The target is a phosphogluconate dehydrogenase C-terminal domain-containing protein from Alphaproteobacteria.

Target sequence: MAKAIYAPVRQTYRVTVEQLAYLEPGLSETVCASLLVVMKQAMDECVKQGISEECAKDFLLGHMNILGAVIFGVQEGQFSDACNKAIEFGIPALMKDDWKRVFDQQEIMDSIKRIT

Starting nanobody, numbered sequentially along the chain: QVQLQESGGGLVQAGGSLRLSCAASGNTRNINGMGWYRQAPGKERELVAGITSSGIIVYADSVKGRFTISRDNAKNTVYLQMNSLKPEDTAVYYCAVAGFLHRVVYGKASYWGQGTQVTVSS

Here is the predicted structure of the unmutated complex.
């Protein structure tokens, strides 16, 4: 019986240095980390209403897991009609119309300079 | 603080292979970018390859197709498999790590290894 330390075979993705900038910091920090900060602030608003921090945290993390699995196609399903109505309100309320500008090439290059 | 332990360098004939390893220890929770640089005598240090914990990889053109970078996230260890080695690959190879891969790629890594010599003889 051969025992070997298996390095996990991971899906890997080769990119150019320019493409890397769209993933890091573009996707992972400018968008993902920024939205996580906003989600934390939203949780704190719930806590102000007397909801315990542990309850609000567990509720939010549970919904991120469920909704993330559905929207990214990891799990079969669709958002409910009520969820979609909330999204129709939520996106314009939370985002500037031109938010995708953060992926313009010059903005990406400037983002690299800010964090290096 | 992060400590880097490199291994796997040595002398090999042209056409041969070597596998470099670099284990990071200490306060590693903020290390996402890991990679390898090399510096030949009389030359500037150059990026060889880099990898994120999620598997995003970059390679220098000079090693594409011959070298393979990988990592074991559980061990905080990055590897460089070097195949089809040429005398031009002779250099000191340095492990480099940072919170983000782009810092490694632009030569601004937070921590650098002490280097391991790779010598490829004809």
């Amino acid at each position: 019986m051969a025992k070997a330390i298996y390095a996990p075979v991971r899906q890997t993705y080769r990119v150019t240095v320019e493409q890397l900038a769209y993933l890091e910091p573009g996707l992972s920090e400018t968008v993902c980390a920024s939205l996580l900060v906003v989600m934390k602030q939203a949780m704190d608003e719930c806590v102000k209403q007397g909801i315990s921090e542990e309850c609000a945290k567990d509720f939010l993390l549970g919904h991120m897991n469920i909704l993330g699995a559905v929207i990214f196609g990891v799990q079969e399903g669709q958002f409910s009609d009520a969820c979609n109505k909330a999204i129709e309100f939520g996106i314009p309320a939370l985002m500037k119309d031109d938010w995708k500008r953060v992926f313009d090439q010059q903005e990406i290059m400037d983002s690299i300079k800010r964090i290096t | 603080q992060v400590q880097l332990q490199e291994s796997g360098g040595g002398l090999v004939q042209a056409g041969g292979s070597l596998r470099l390893s670099c284990a990071a220890s200490g306060n590693t929770r903020n290390i996402n970018g890991m990679g390898w640089y090399r510096q030949a005598p009389g030359k500037e240090r150059e990026l060889v390859a880099g990898i994120t914990s999620s598997g995003i990889i970059v390679y220098a053109d000079s090693v594409k197709g011959r070298f393979t970078i990988s990592r074991d996230n559980a061990k905080n260890t990055v590897y460089l498999q070097m195949n089809s080695l040429k005398p031009e690959d002779t250099a000191v190879y340095y492990c480099a790590v940072a919170g983000f891969l782009h810092r490694v790629v632009y030569g601004k890594a937070s921590y650098w290894g002490q280097g391991t010599q790779v010598t490829v003889s004809s």

Every structure and binding outcome here is computed, and none has been measured.

What happens when the nanobody changes isoleucine 57 to phenylalanine, tyrosine 59 to glutamate and histidine 102 to isoleucine? On the target, Ile57 touches Thr12, Tyr59 touches Arg14, and His102 meets Leu20 and hydrogen-bonds to Glu24. The result is a far better predicted binder and becomes the parent sequence, the one that further edits build on. Phe57 keeps its backbone hydrogen bonds and spreads onto the target's Tyr13 and Arg14, Glu59 forms a salt bridge with Arg14, and Ile102 settles against Leu20, Ala21, Ile112 and Ile115. Charge pairing and hydrophobic packing may both contribute.

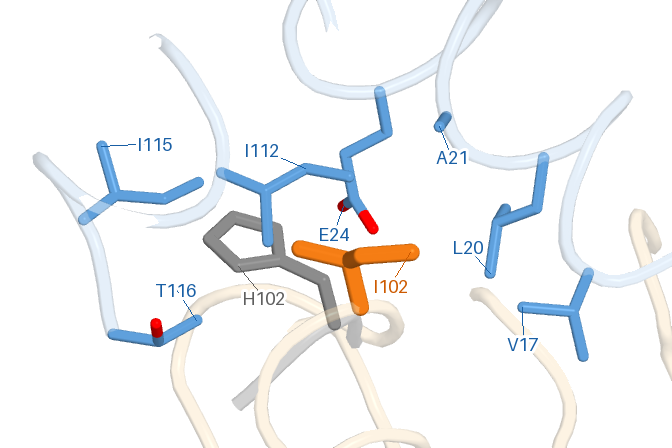
Histidine 102 (gray) to isoleucine (orange), with target residues including Leu20, Glu24 and Ile112 in blue. In every panel, a dashed line is a polar contact in that particular model; only those that persist from model to model count as bonds in the text.

How about arginine 103 to histidine with valine 105 to phenylalanine? Arg103 hydrogen-bonds to the backbone of target Ile115, and Val105 rests on target Val17. The pair ranks worse than the parent sequence. Both interactions survive and His103 adds packing, but the binder's Ile102 loses target Ala21, so the rings may nudge this loop, CDR3, out of position.

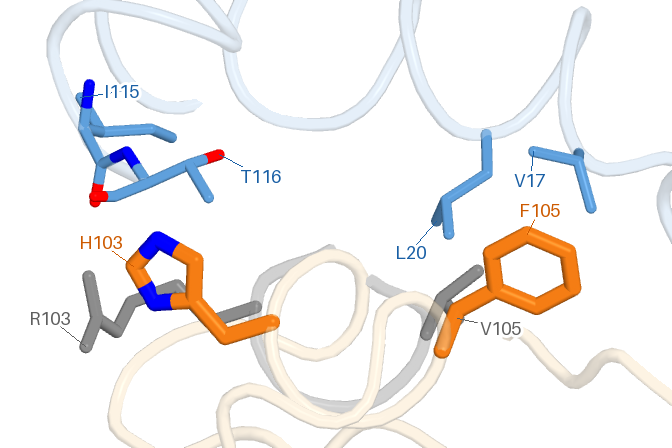
Arginine 103 to histidine and valine 105 to phenylalanine, near target Val17 and Ile115.

What comes of serine 54 to leucine and glutamate 59 to tryptophan? Ser54 only grazes target Val9 and Gln11, while Glu59 pairs with target Arg14. This version is predicted to bind worse. Leu54 gains nothing, and Trp59 lies against the arginine without balancing its charge, making the lost salt bridge the likely cost.

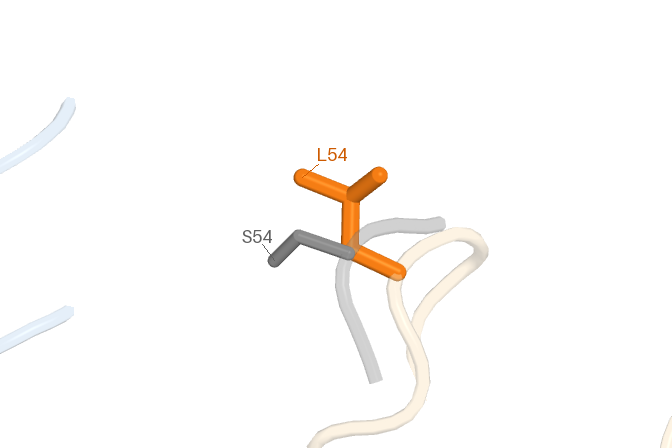
Serine 54 to leucine, with no target residue near enough to draw.

How do phenylalanine 100 to methionine and serine 110 to aspartate fare? Phe100 lies against the target's Glu24, Glu29 and Ile115, and Ser110 has no lasting contact. The calculation favors the pair, and both edits join the parent sequence. Met100 keeps the ring's partners and adds target Pro25, while Asp110 stays unengaged. The flexible methionine may fit more closely, though this round cannot separate the edits.

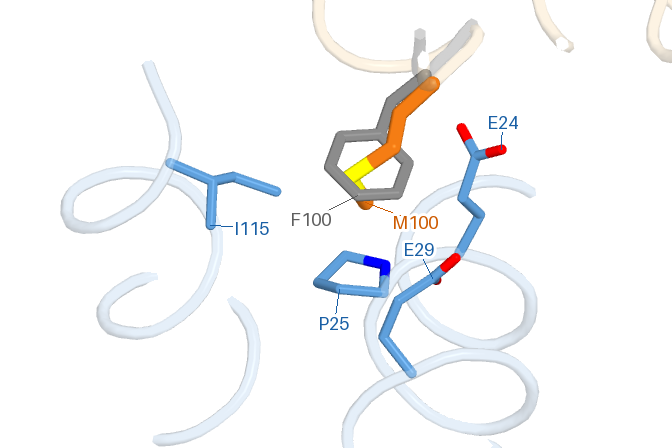
Phenylalanine 100 to methionine, with target Glu24, Pro25, Glu29 and Ile115.

What about glycine 55 to tyrosine and isoleucine 102 to tyrosine? Gly55 pairs backbone to backbone with target Tyr13, and Ile102 sits on target Leu20, Ala21 and Ile112. The design scores below the parent sequence. Tyr102 hydrogen-bonds to target Glu29 but leaves that hydrophobic patch. Tyr55 reaches target Arg10 and Thr12, while the binder's framework loses Arg71's backbone bond to target Val9 and Asp72's contact with target Pro8. The losses seem to outweigh the gains.

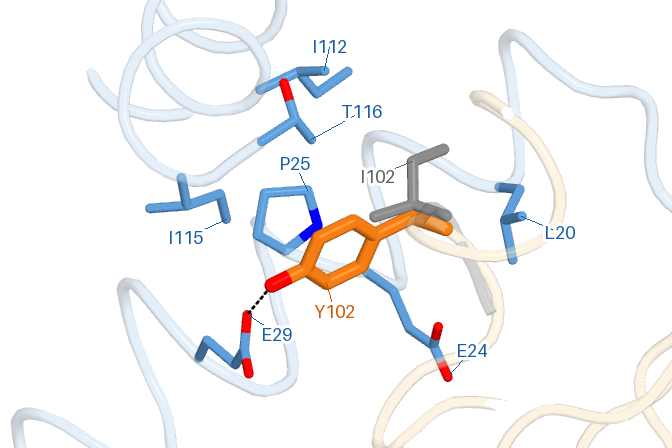
Isoleucine 102 to tyrosine, near target Leu20, Glu24, Glu29 and Ile112.

Where do isoleucine 56 to arginine, leucine 101 to phenylalanine and tyrosine 106 to leucine lead? On the target, Ile56 nestles among Tyr13, Val15 and Leu23, Leu101 touches Leu20, and Tyr106 touches Ile112. This is a far poorer predicted binder. It has no reliable modelled placement, so contacts cannot explain the result, although putting a charge in a hydrophobic site is a plausible problem.

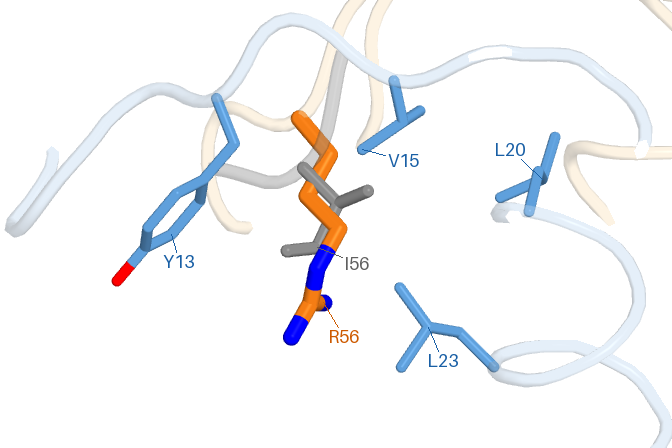
Isoleucine 56 to arginine, with target Tyr13, Val15, Leu20 and Leu23.

And isoleucine 56 to proline, arginine 103 to leucine and tyrosine 106 to asparagine? The originals meet the target's Tyr13 patch, Ile115 backbone and Ile112, respectively. The combination ranks far worse. Pro56 keeps the same neighbors, but Leu103 trades a hydrogen bond for packing and Asn106 hardly reaches target Ile112. Those losses, or backbone strain from proline, could be responsible.

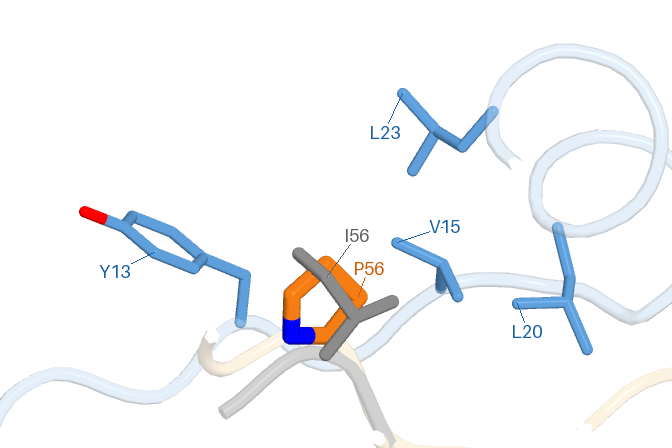
Isoleucine 56 to proline, beside target Tyr13, Val15 and Leu23.

What follows from leucine 101 to valine and tyrosine 106 to glutamate, at positions resting on target Leu20 and Ile112? The calculation disfavors them. Both contacts persist and others appear, but binder Arg71 loses its bond to target Val9, and binder Ile102 leaves target Ala21. The contacts give no clear explanation, though glutamate may be a poor partner for a nonpolar isoleucine.

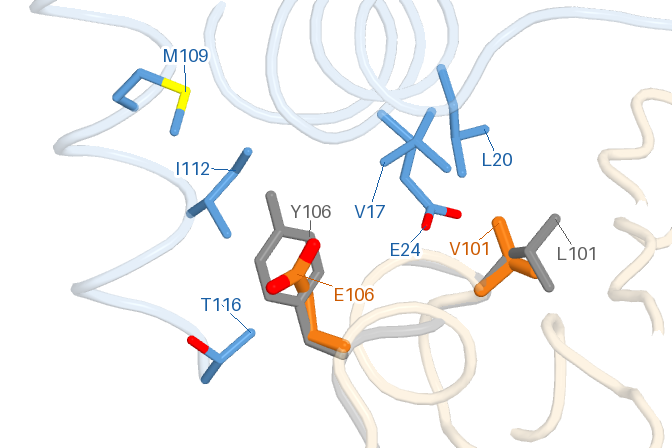
Tyrosine 106 to glutamate and leucine 101 to valine, near target Leu20, Glu24 and Ile112.

How does the nanobody take glycine 55 to tryptophan, methionine 100 to isoleucine and tyrosine 106 to phenylalanine? On the target, Gly55 bonds to Tyr13, Met100 spans Glu24, Pro25, Glu29 and Ile115, and Tyr106 meets Ile112. It is predicted to bind worse. Both new rings add packing, but Ile100 misses target Pro25 and Glu29, and the framework loses its bond to target Val9 and contact with Pro8. Shorter reach at 100 and crowding at 55 are possible causes.

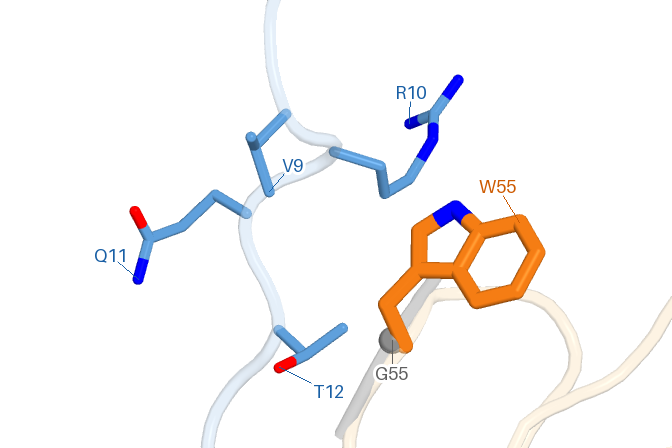
Glycine 55 to tryptophan, with target Val9, Arg10, Gln11 and Thr12.

What do isoleucine 56 to methionine and leucine 101 to histidine bring? Ile56 covers target Tyr13, Val15 and Leu23, and Leu101 leans on target Leu20. This round scores far below the parent sequence. Met56 loses target Val15, binder Val58 loses target Leu20, and His101 keeps its contacts with a more polar side chain. The hydrophobic fit probably suffers.

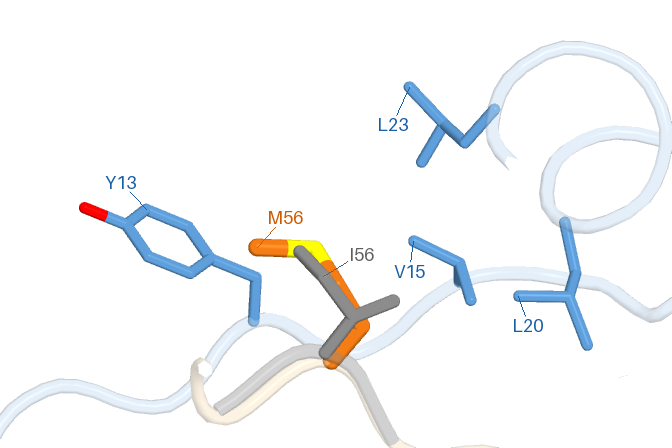
Isoleucine 56 to methionine, among target Tyr13, Val15, Leu20 and Leu23.

What if the edits are methionine 100 to tyrosine, isoleucine 102 to tryptophan and arginine 103 to methionine? Met100 lies around target Pro25, Ile102 on target Leu20, Ala21 and Ile112, and Arg103 bonds to target Ile115. Predicted binding is far worse. Tyr100 loses target Pro25 and Ile115, Trp102 leaves its hydrophobic patch, and Met103 finds no stable partner. The rings may be too large for this stretch.

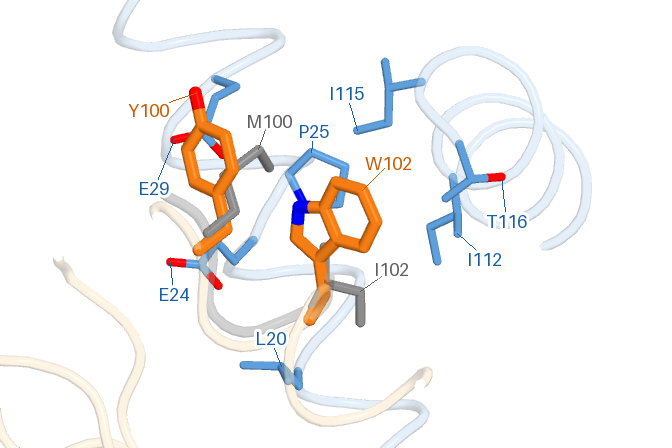
Isoleucine 102 to tryptophan and methionine 100 to tyrosine, near target Leu20, Glu24 and Ile115.

How do valine 58 to asparagine, glutamate 59 to aspartate and lysine 108 to glutamine compare? On the target, Val58 touches Val15 and Leu20, Glu59 pairs with Arg14, and Lys108 meets Thr116. The design ranks about level with the parent sequence, which stays unchanged. Asp59 preserves the salt bridge, and Asn58 hydrogen-bonds to the backbone of target Val15, perhaps offsetting reduced packing at the edited positions.

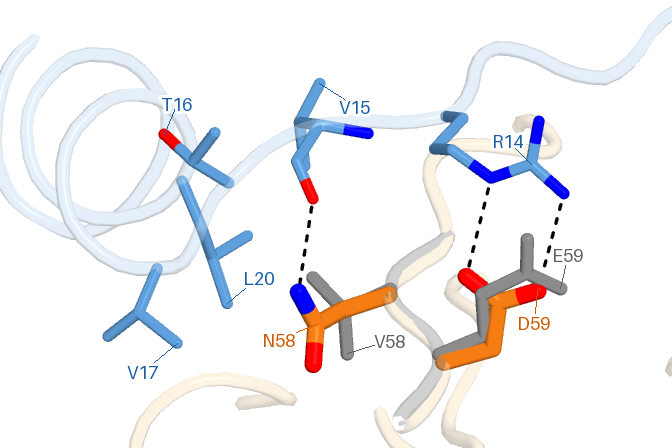
Valine 58 to asparagine and glutamate 59 to aspartate, beside target Arg14, Val15 and Leu20.

What results from glycine 55 to leucine, isoleucine 56 to leucine and methionine 100 to aspartate? Gly55 and Ile56 both engage target Tyr13, and Met100 lies against target Glu24 and Glu29. The calculation strongly disfavors this set. Asp100 sets a negative charge beside those glutamates, Leu56 loses the tyrosine, and the framework's hold on target Pro8 and Val9 loosens. Repulsion probably compounds the poorer packing.

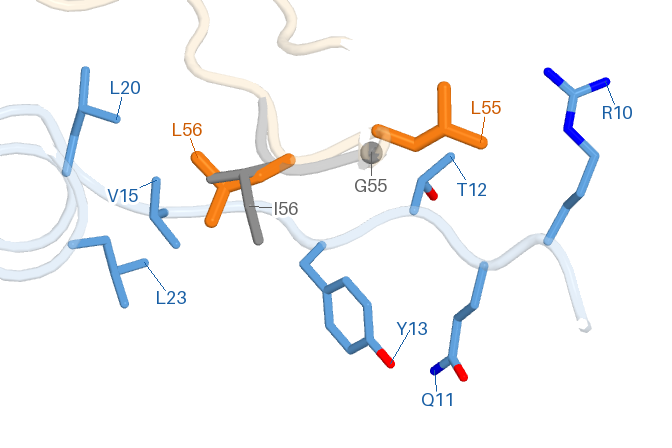
Isoleucine 56 to leucine and glycine 55 to leucine, near target Thr12, Tyr13 and Val15.

How about serine 54 to lysine, glycine 55 to glutamine and arginine 103 to leucine? Ser54 skims target Val9 and Gln11, while Gly55 and Arg103 bond to the target's backbone at Tyr13 and Ile115. This is a poorer predicted binder. Gln55 reaches target Thr12, and Leu103 packs without the hydrogen bond. The framework's Pro8 contact and Val9 bond on the target vanish, as with every Gly55 replacement, suggesting that a side chain there displaces the target's loop.

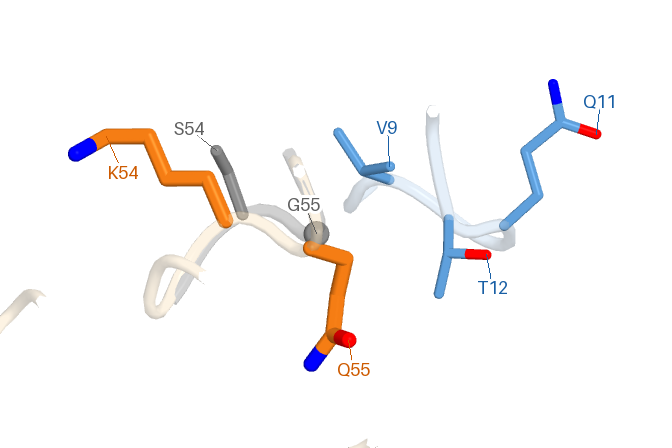
Glycine 55 to glutamine and serine 54 to lysine, with target Val9, Gln11 and Thr12.

What is the effect of isoleucine 56 to tyrosine, isoleucine 102 to valine and lysine 108 to arginine? The isoleucines occupy the target's hydrophobic patches around Val15 and Leu20, and Lys108 touches target Thr116. The variant ranks far worse. Arg108 gains a hydrogen bond to that threonine's backbone, but Tyr56 loses target Val15 and Val102 loses target Leu20 and Ala21. One replacement may be too bulky and the other too short.

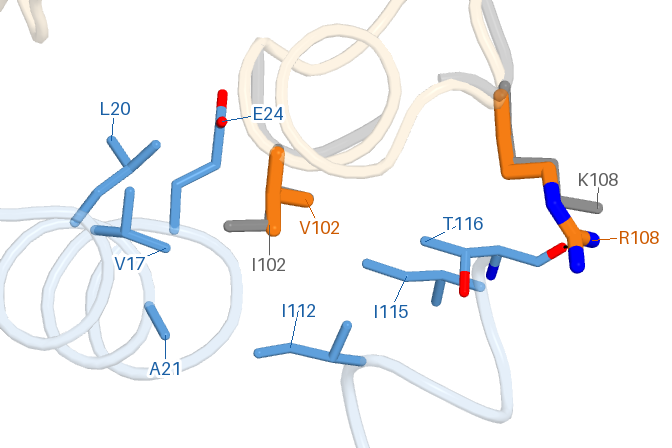
Isoleucine 102 to valine and lysine 108 to arginine, near target Leu20, Ala21 and Thr116.

And isoleucine 56 to phenylalanine with arginine 103 to phenylalanine? Ile56 contacts target Tyr13, Val15 and Leu23, and Arg103 bonds to target Ile115. The pair is predicted to bind far worse. Phe56 misses target Val15, as methionine and tyrosine do, and Phe103 packs but loses the hydrogen bond. Hydrophobicity alone appears insufficient at 56, where shape probably matters too.

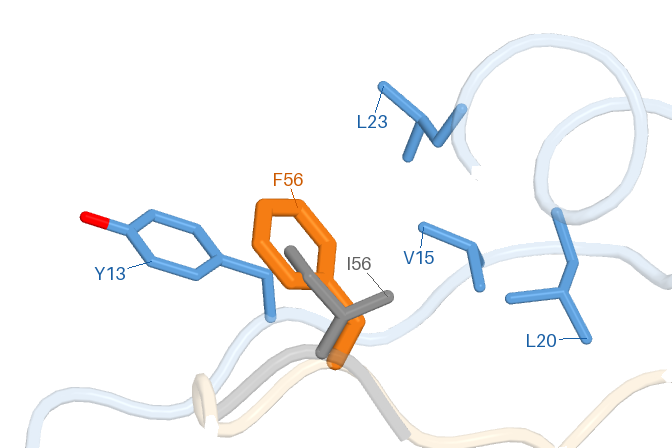
Isoleucine 56 to phenylalanine, with target Tyr13, Val15 and Leu23.

What do leucine 101 to lysine and valine 105 to isoleucine do, at positions touching target Leu20 and Val17? They score far below the parent sequence. The model cannot place this nanobody with confidence, leaving no contacts to read. On chemistry alone, the new charge beside a leucine is the likelier cause.

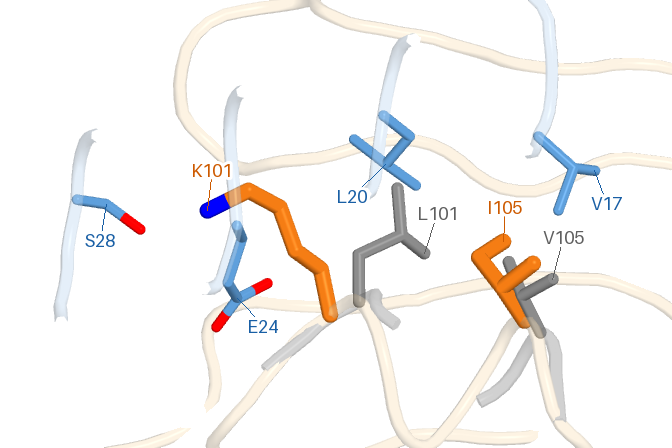
Leucine 101 to lysine and valine 105 to isoleucine, near target Val17, Leu20 and Glu24.

How do phenylalanine 57 to proline and tyrosine 106 to asparagine fare? Phe57 pairs its backbone with target Tyr13 and Val15, and Tyr106 rests on target Ile112. The result is a far poorer predicted binder, with no dependable structure of the complex. Proline lacks the backbone hydrogen needed for such pairing, which could explain the drop.

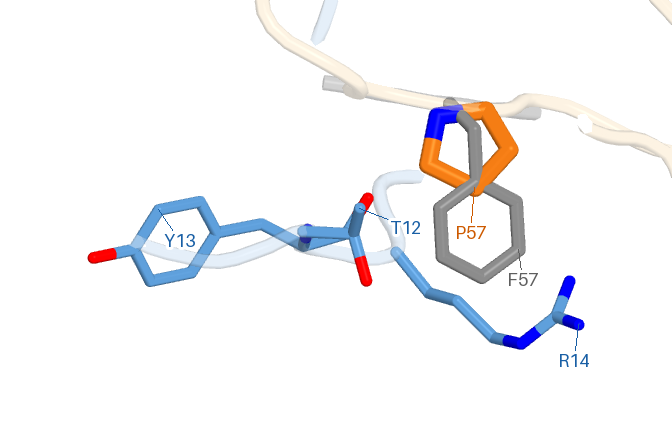
Phenylalanine 57 to proline, with target Thr12, Tyr13 and Arg14.

The best design comes from the fourth round and carries Phe57, Glu59, Met100, Ile102 and Asp110. It ranks far better than the starting nanobody, with moderate confidence in its predicted interface.

Final sequence: QVQLQESGGGLVQAGGSLRLSCAASGNTRNINGMGWYRQAPGKERELVAGITSSGIFVEADSVKGRFTISRDNAKNTVYLQMNSLKPEDTAVYYCAVAGMLIRVVYGKADYWGQGTQVTVSS

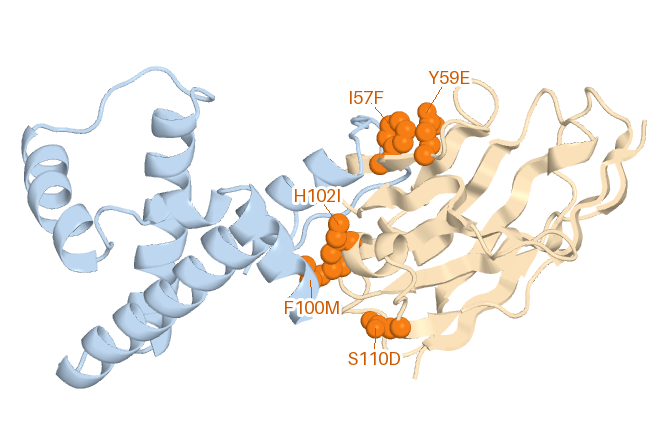
The final complex, with the target pale blue, the binder pale orange and side chains that differ from the start as orange spheres.

The predictions favor a binder whose CDR2 loop pairs backbone to backbone with the target's Tyr13 and Val15. That loop does best with glycine at 55, isoleucine at 56, an aromatic ring at 57 and an acidic side chain at 59 facing target Arg14. Every round that replaces Ile56 ranks far worse, although each includes other edits.

In CDR3, the predictions favor flexible, uncharged methionine at 100 beside target Glu24, Pro25 and Glu29, and medium-sized hydrophobic residues, Leu101 and Ile102, against target Leu20. They also favor keeping Arg103 for its bond to target Ile115, Val105 on target Val17 and Tyr106 on target Ile112. The combined edits argue against bulk at 55, charge at 56 or 101, proline at 56 or 57, an acid at 100 and large rings at 102.